The target was a RelE/ParE family toxin from a type II toxin-antitoxin system of Devosia sp., possibly a single domain of the protein. The binding site spanned an N-terminal strand and neighbouring helices, and the binder was a nanobody.

Target sequence: MRLKLSPAAKEDIYKTHEFGALAFGTRQADLYVDHLMDTLARVEQFPEAARERDEVAPPIRLWPYASHSICYRIEGDIVWVVRILHHSMDWRTEV

Starting nanobody: DVQLVESGGGLVQPGGSLRLSCAASESISSFNFMAWYRQGPGEQRELVAVIFDDGGTYYADSVKGRFTISRDNAKNMVYLLMSNLRPEDTAVYYCNRPDDGPWGQGTQVTVSS

This is the structural model for those sequences.
């Protein structure tokens, strides 16, 4: 399978770095994103490890990463990352 | 199974420029992102820059405004144009994806006064 990031998910990465840099400094923000990219690689390898959540239609999978959830769907051979959302956000309204 | 070969490193003075190249053994047009990493002496490998399939980019703050990542899908190449180089940029630079197999040998960049 191949992982693809939506435009919104790419923007979520930029915003995550910006917030982290302001809150914790640029080195910590860089490390956070570095490890986020590693986690995306694991999602690509094992996309069915997270269960489908049917609170929304179509159902979505949430992969936890630190203070965020990687929100994605499996569409054929593509692991489609819809959003990368901080846990304080209501993922049901953002996906 | 994708082999990635880095080149273009060398010795430069502070403030100098280099362009690093990454040659892929397979088409990179299907990759959602490609990245440059670096590892300084005694340090852990760290992410430097990412280029996404739509041309969007991400940079670590330490290099933002000085480095430019680009890709040429027709040539299966990823580039890192480095300008205004500093001694702290001294490292072995690697091209990869986080989920792909073994790292290449990298290319050494040395910035010395």
């Amino acid at each position: 399978m191949r992982l693809k990031l939506s435009p919104a998910a790419k923007e979520d990465i930029y915003k995550t770095h910006e917030f982290g840099a302001l809150a914790f400094g640029t080195r910590q923000a860089d490390l956070y994103v570095d490890h986020l990219m590693d986690t995306l690689a694991r999602v690509e390898q094992f996309p069915e490890a997270a269960r489908e959540r049917d609170e929304v239609a179509p159902p979505i999978r949430l992969w936890p990463y630190a203070s965020h959830s990687i929100c994605y769907r499996i569409e054929g051979d593509i692991v489609w990352v819809v959003r990368i959302l901080h846990h304080s956000m209501d993922w049901r309204t953002e996906v | 199974d994708v082999q990635l070969v880095e080149s273009g490193g060398g010795l430069v003075q502070p403030g100098g420029s280099l362009r690093l190249s990454c040659a892929a053994s397979e088409s990179i047009s299907s990759f959602n992102f490609m990245a440059w990493y670096r590892q300084g002496p005694g340090e852990q490998r760290e992410l430097v820059a990412v280029i996404f399939d739509d041309g969007g980019t991400y940079y670590a703050d330490s290099v933002k405004g000085r480095f430019t990542i680009s890709r040429d899908n027709a040539k299966n190449m990823v580039y890192l144009l480095m300008s205004n180089l500093r001694p702290e940029d001294t490292a072995v630079y690697y091209c990869n994806r986080p989920d792909d197999g073994p790292w290449g040998q990298g290319t050494q960049v040395t910035v010395s006064s």

Numbering ran sequentially along each chain, with no antibody scheme. The target's site included basic Arg2, Lys4 and Lys10, hydrophobic Leu3, Leu5, Val33 and Met37, the rings of Tyr14 and His17, and acidic Asp30, Asp34 and Glu44. All structures and binding effects here were predicted by computer, not measured. Each variant was made from the incumbent, the best design up to that point.

## Variant 1: Asp54Glu/Tyr58Pro

In the binder's CDR2, Asp54 formed a salt bridge with target Lys10, while Tyr58 lay against target His17 and Val33. Predicted affinity decreased sharply. No reliable pose emerged; proline removed a ring and may have distorted the backbone, but neither mutation was tested alone.

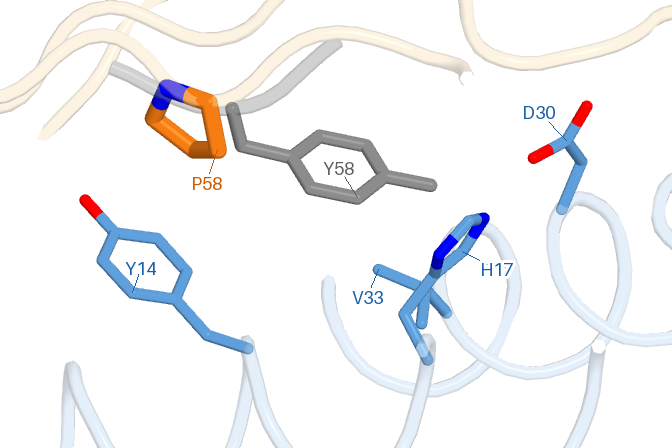
Tyr58Pro near target Tyr14, His17, Asp30 and Val33, with the old side chain gray, the new one orange and target residues blue. Only one of the repeated predictions is pictured each time, with dashes for its possible hydrogen bonds; the text goes by what most predictions agree on, which may be fewer bonds.

## Variant 2: Asn32Asp

Asn32 in CDR1 rested on target Leu3. The variant ranked higher and became the incumbent. Asp32 touched target Leu3 and Lys4 and hydrogen-bonded to the Leu5 backbone, while binder Phe33 gained contact with target Met37. A carboxylate plausibly suited this basic strand.

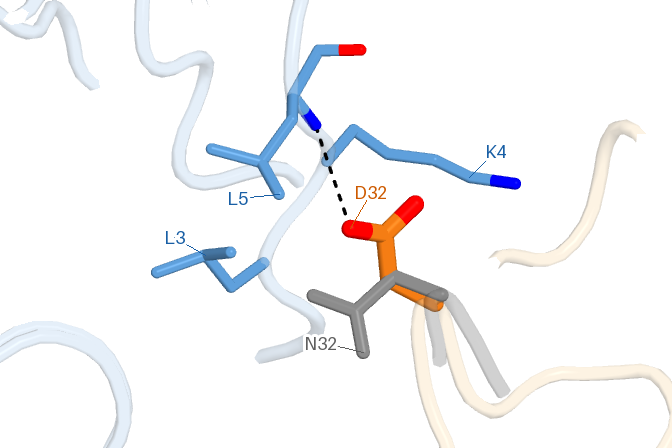
Asn32Asp beside target Leu3, Lys4 and Leu5.

## Variant 3: Asp32Lys/Asp99Thr

Asp32 held the target's strand, and Asp99 in CDR3 paired with target Arg42. The variant was much less likely to bind, by the model, and could not be placed reliably. Lys32 may have been repelled by the strand's positive charges.

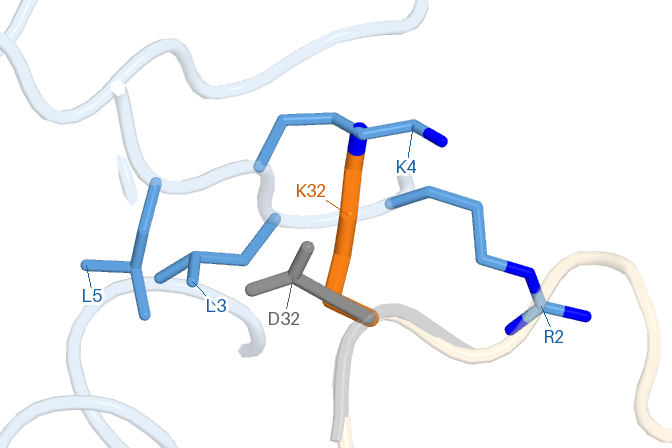
Asp32Lys overlaid on the earlier pose, with target Arg2, Leu3, Lys4 and Leu5.

## Variant 4: Ser30Pro/Asp54Arg

Binder Ser30 grazed target Arg2, and Asp54 paired with target Lys10. This variant ranked far lower, with no dependable pose. Charge reversal beside a lysine was a likely cause, though proline could also have disturbed CDR1.

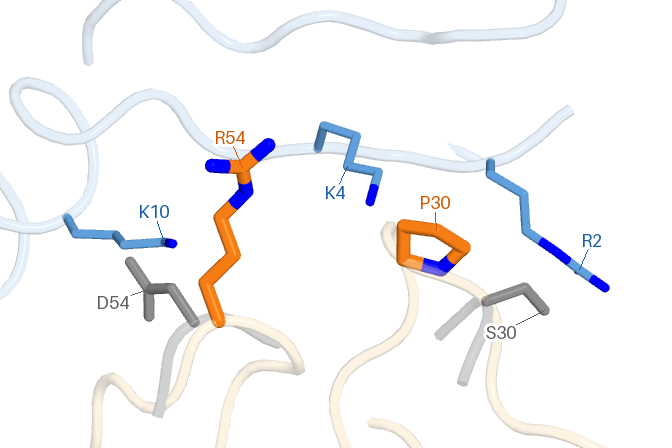
Asp54Arg and Ser30Pro overlaid on the earlier pose, with target Arg2, Lys4 and Lys10.

## Variant 5: Phe52Leu

Phe52 in CDR2 pressed against target Leu5 and Lys10. The modelled interaction got weaker. Leu52 only brushed target Tyr14 and Met37, and binder Leu47 lost its backbone hydrogen bond to target Asp34. New contacts elsewhere, including a salt bridge from Asp32 to target Lys4, apparently could not make up for the missing ring.

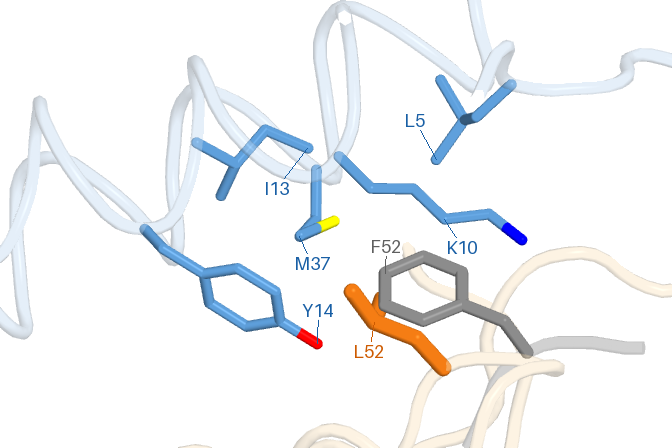
Phe52Leu among target Leu5, Lys10, Ile13, Tyr14 and Met37.

## Variant 6: Phe33Thr/Arg97Tyr

Binder Phe33 covered target Leu5 and Met37, and Arg97 formed a salt bridge with target Glu44. The pair was expected to hurt binding. Neither new residue kept a stable target contact, so lost packing, lost charge pairing or both could have been responsible.

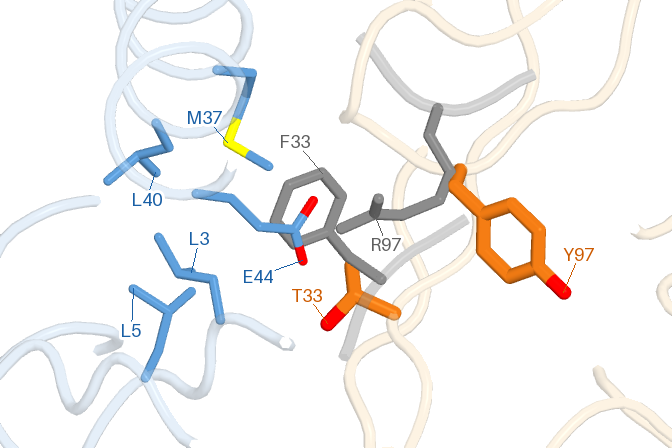
Phe33Thr and Arg97Tyr with target Leu3, Leu5, Met37, Leu40 and Glu44.

## Variant 7: Asp32Phe

Binder Asp32 contacted target Leu3, Lys4 and the Leu5 backbone. Predicted affinity decreased steeply, and the pose became uncertain. This single mutation suggested that a bulky, nonpolar ring fitted poorly against the strand's polar backbone.

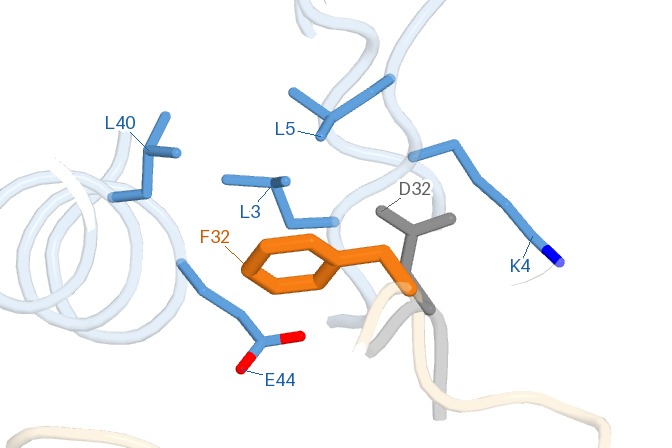
Asp32Phe with target Leu3, Lys4, Leu5, Leu40 and Glu44.

## Variant 8: Ser30Gly/Asp32Leu

Binder Ser30 lightly touched target Arg2, while Asp32 hydrogen-bonded to the same strand. The variant ranked far lower and lacked a credible pose. Leucine, like phenylalanine, probably failed to supply the polarity needed at position 32, and glycine may have loosened the loop.

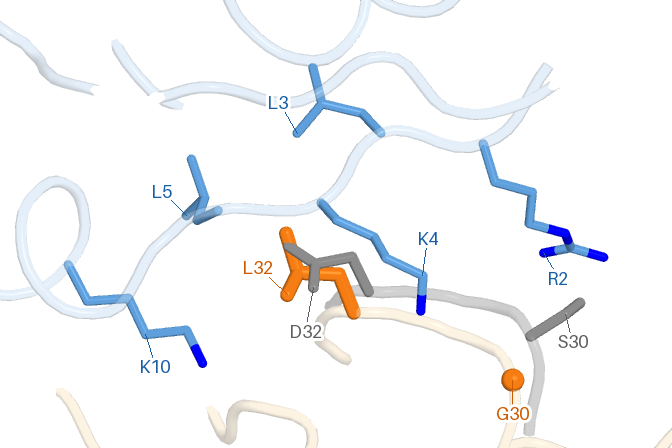
Asp32Leu and Ser30Gly near target Arg2, Leu3, Lys4, Leu5 and Lys10.

## Variant 9: Asp53Ser/Gly56Leu

In CDR2, Asp53 bridged target Lys4 and Lys10, and Gly56 skimmed target Tyr14. By the model, binding became much less likely. No trustworthy pose remained to show whether lost salt bridges or added bulk mattered more.

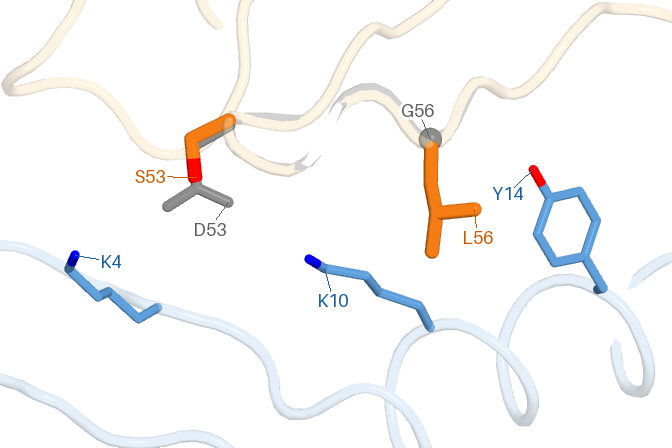
Asp53Ser and Gly56Leu with target Lys4, Lys10 and Tyr14.

## Variant 10: Gly56Ala/Asp99Ser

Binder Gly56 sat at the edge of target Tyr14, and Asp99 paired with target Arg42. Predicted affinity increased, and both mutations were carried forward. Ala56 only grazed Tyr14, and Ser99 traded the salt bridge for a faint contact with target Ala41. Elsewhere, binder Phe33 reached target Leu3 and Tyr58 reached target Tyr14. The benefit may have been indirect, since the mutated residues' own contacts did not explain it.

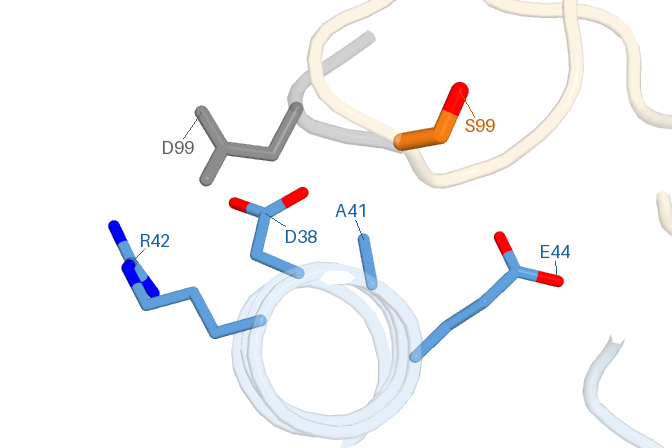
Asp99Ser near target Asp38, Ala41, Arg42 and Glu44.

## Variant 11: Val50Tyr/Phe52Gly

Binder Val50 leaned on target Met37, and Phe52 on target Leu5 and Lys10. The modelled interaction got far weaker, leaving no reliable pose. Losing the Phe52 ring probably hurt, as in variant 5, and tyrosine may have crowded position 50.

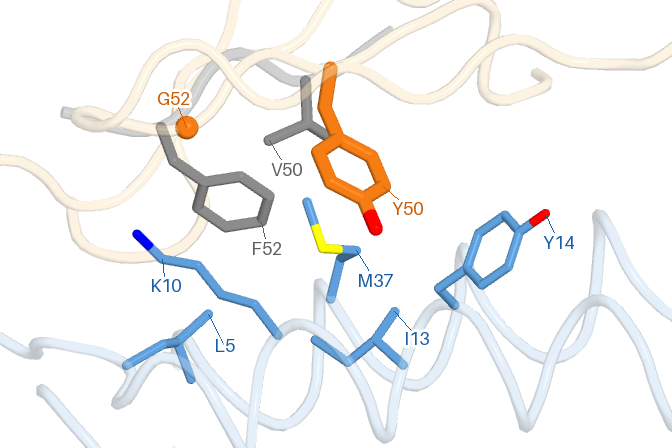
Phe52Gly and Val50Tyr among target Leu5, Lys10, Ile13, Tyr14 and Met37.

## Variant 12: Asp32Glu

Binder Asp32 now touched target Lys4 and hydrogen-bonded to the Leu5 backbone. The variant ranked about level, so the incumbent stayed. Glu32 lay against target Leu3 and Lys4 without that hydrogen bond, suggesting that acidity mattered more than the particular bond.

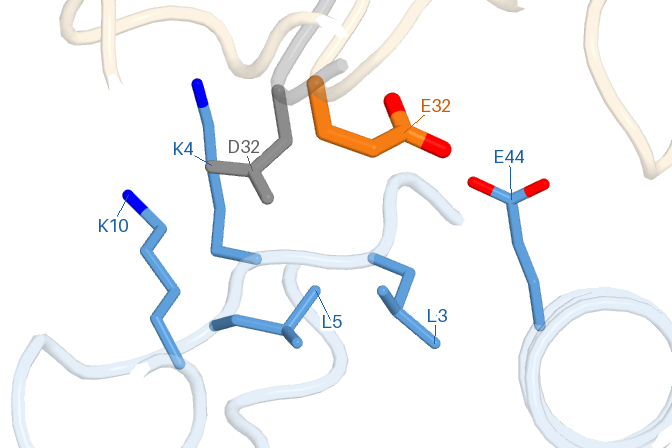
Asp32Glu with target Leu3, Lys4, Leu5, Lys10 and Glu44.

## Variant 13: Asp32Glu/Asp54Gly

Binder Asp32 engaged the target's strand, and Asp54 paired with target Lys10. Predicted affinity decreased greatly. Gly54 made no lasting contact, Glu32 took up a salt bridge with Lys10, and binder Asp61 came near the like-charged target Asp30. Because Asp32Glu alone had been neutral, the loss pointed to Asp54Gly, perhaps through missing charge or added flexibility.

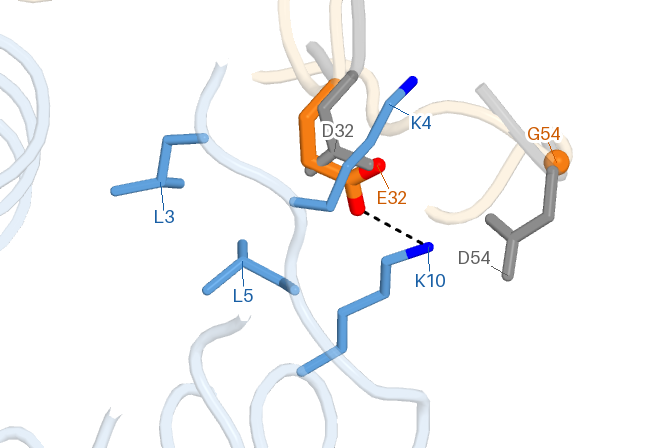
Asp32Glu and Asp54Gly beside target Leu3, Lys4, Leu5 and Lys10.

## Variant 14: Phe33His/Asp54Ala

Binder Phe33 contacted target Leu3, Leu5 and Met37, while Asp54 countered target Lys10. These mutations were expected to hurt badly, and the complex could not be modelled with confidence. Removing the acid probably cost again, and histidine may have been too polar for the hydrophobic patch.

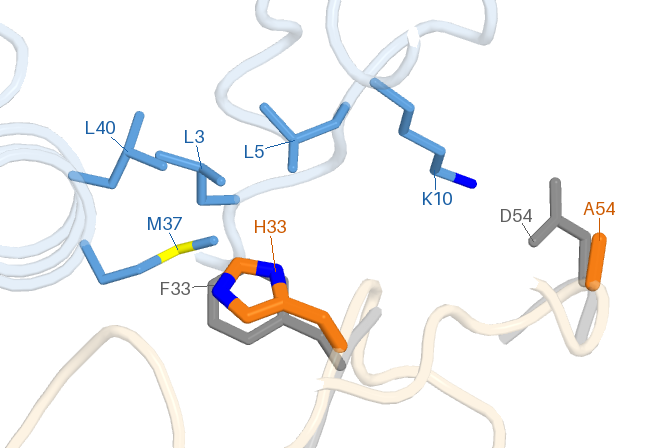
Phe33His and Asp54Ala with target Leu3, Leu5, Lys10, Met37 and Leu40.

## Variant 15: Asp53Tyr/Tyr58His

Binder Asp53 paired with target Lys4 and Lys10, and Tyr58 nestled against target Tyr14, His17 and Val33. The variant ranked far lower, with its placement unresolved. Either the missing acid or the smaller, more polar ring at 58 could have accounted for this.

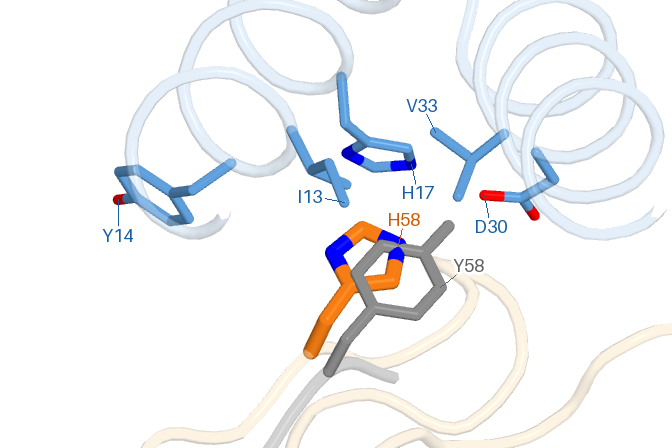
Tyr58His among target Ile13, Tyr14, His17, Asp30 and Val33.

## Variant 16: Thr57Arg/Tyr58Phe

Binder Thr57 made a backbone hydrogen bond to target Tyr14, beside Tyr58's contacts with Tyr14, His17 and Val33. Predicted affinity was essentially unchanged, and the incumbent stayed. Arg57 and Phe58 preserved those interactions, and binder Leu47 added contact with target Val33. Neither the threonine side chain nor the tyrosine hydroxyl seemed essential.

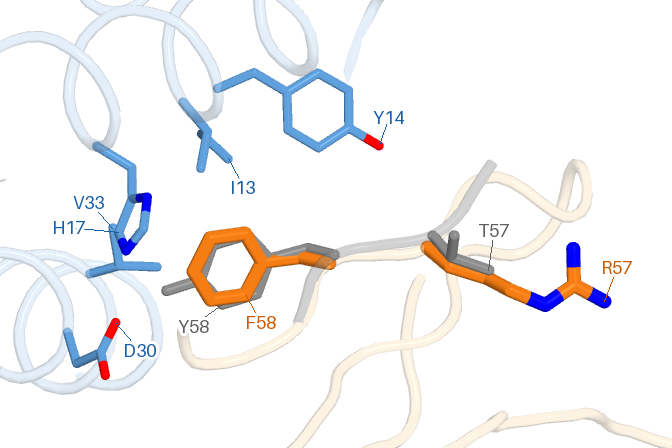
Tyr58Phe and Thr57Arg near target Ile13, Tyr14, His17, Asp30 and Val33.

## Variant 17: Asp54Ser/Tyr58Arg

Binder Asp54 bridged to target Lys10, and Tyr58 rested on target Tyr14, His17 and Val33. The model made this variant far less likely to bind and found no convincing pose. Giving up both an acid and an aromatic ring was the probable reason.

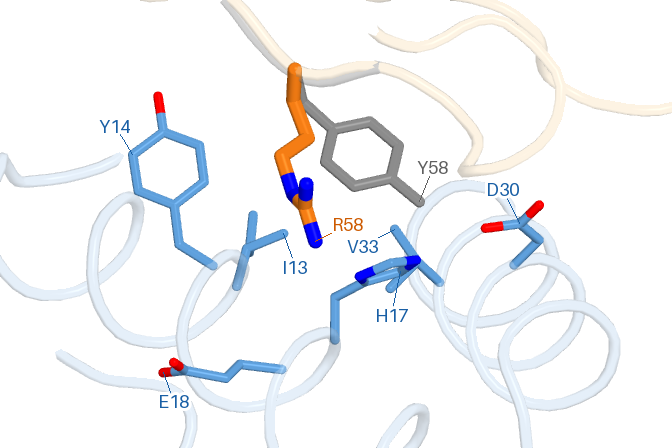
Tyr58Arg overlaid on the earlier pose, with target Ile13, Tyr14, His17, Glu18, Asp30 and Val33.

## Variant 18: Phe31Glu/Phe33Tyr

In CDR1, Phe31 lay against target Arg2, and Phe33 against target Leu3, Leu5 and Met37. The modelled interaction got stronger, making this the incumbent. Glu31 kept the Arg2 contact and added a salt bridge, while Tyr33 retained only Met37. The new charge pair offered a plausible explanation, although neither mutation was isolated.

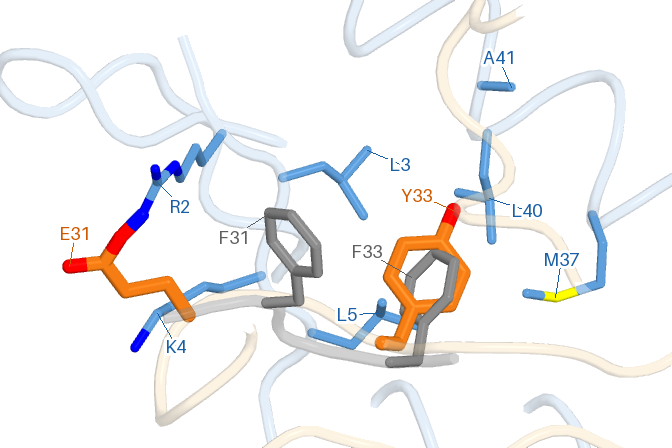
Phe33Tyr and Phe31Glu with target Arg2, Leu3, Lys4, Leu5, Met37, Leu40 and Ala41.

## Variant 19: Glu31Phe/Tyr58Leu

Binder Glu31 paired with target Arg2, and Tyr58 contacted target Tyr14, His17 and Val33. The variant ranked far lower. Phe31 touched Arg2 without a salt bridge, and Leu58 met target Ile13, Tyr14 and Val33 but missed His17. Both losses may have contributed.

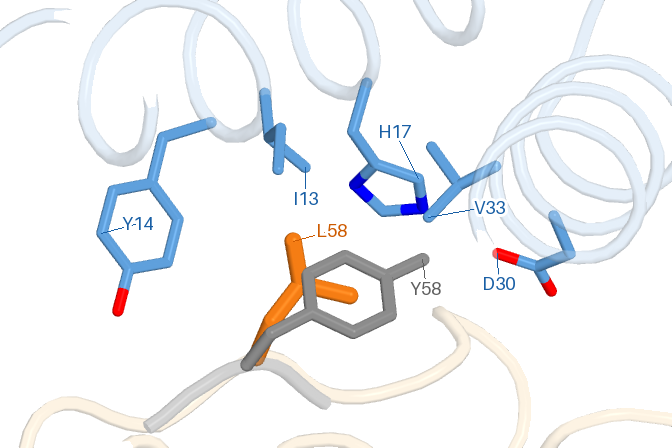
Tyr58Leu among target Ile13, Tyr14, His17, Asp30 and Val33.

## The final design and the target's preferences

Variant 18 was the best overall and ranked far above the start, carrying Phe31Glu/Asn32Asp/Phe33Tyr/Gly56Ala/Asp99Ser.

Final nanobody: DVQLVESGGGLVQPGGSLRLSCAASESISSEDYMAWYRQGPGEQRELVAVIFDDGATYYADSVKGRFTISRDNAKNMVYLLMSNLRPEDTAVYYCNRPSDGPWGQGTQVTVSS

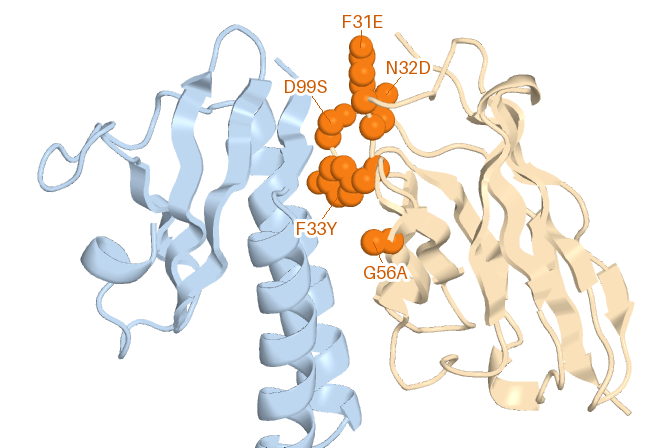
The final complex, with the target pale blue, the binder pale orange and side chains that differ from the start as orange spheres.

The predictions favored acidic binder residues facing the target's basic patch: Glu31 at Arg2, Asp53 at Lys4 and Lys10, and Asp54 at Lys10. They also favored aspartate or glutamate at binder position 32, although Asp32 showed no clear contact in the final complex.

Beside these charges, they favored binder aromatics: Phe52 on target Leu5 and Lys10, tyrosine or phenylalanine at 33 on target Met37, and either ring at 58 on target Tyr14, His17 and Val33. Binder Leu47 and Val50 added packing on Met37, while backbone hydrogen bonds linked binder Ser30, Leu47 and Thr57 to target Lys4, Asp34 and Tyr14, respectively, and binder Asp61 and Ser62 to target Asp30.

The clearest things to avoid in the binder were a bulky hydrophobic residue at 32, loss of the ring at 52 and loss of Asp54. On evidence from paired mutations only, the predictions also disfavored positive charge at 32, replacing Asp53, and straying from phenylalanine or tyrosine at 33 and 58.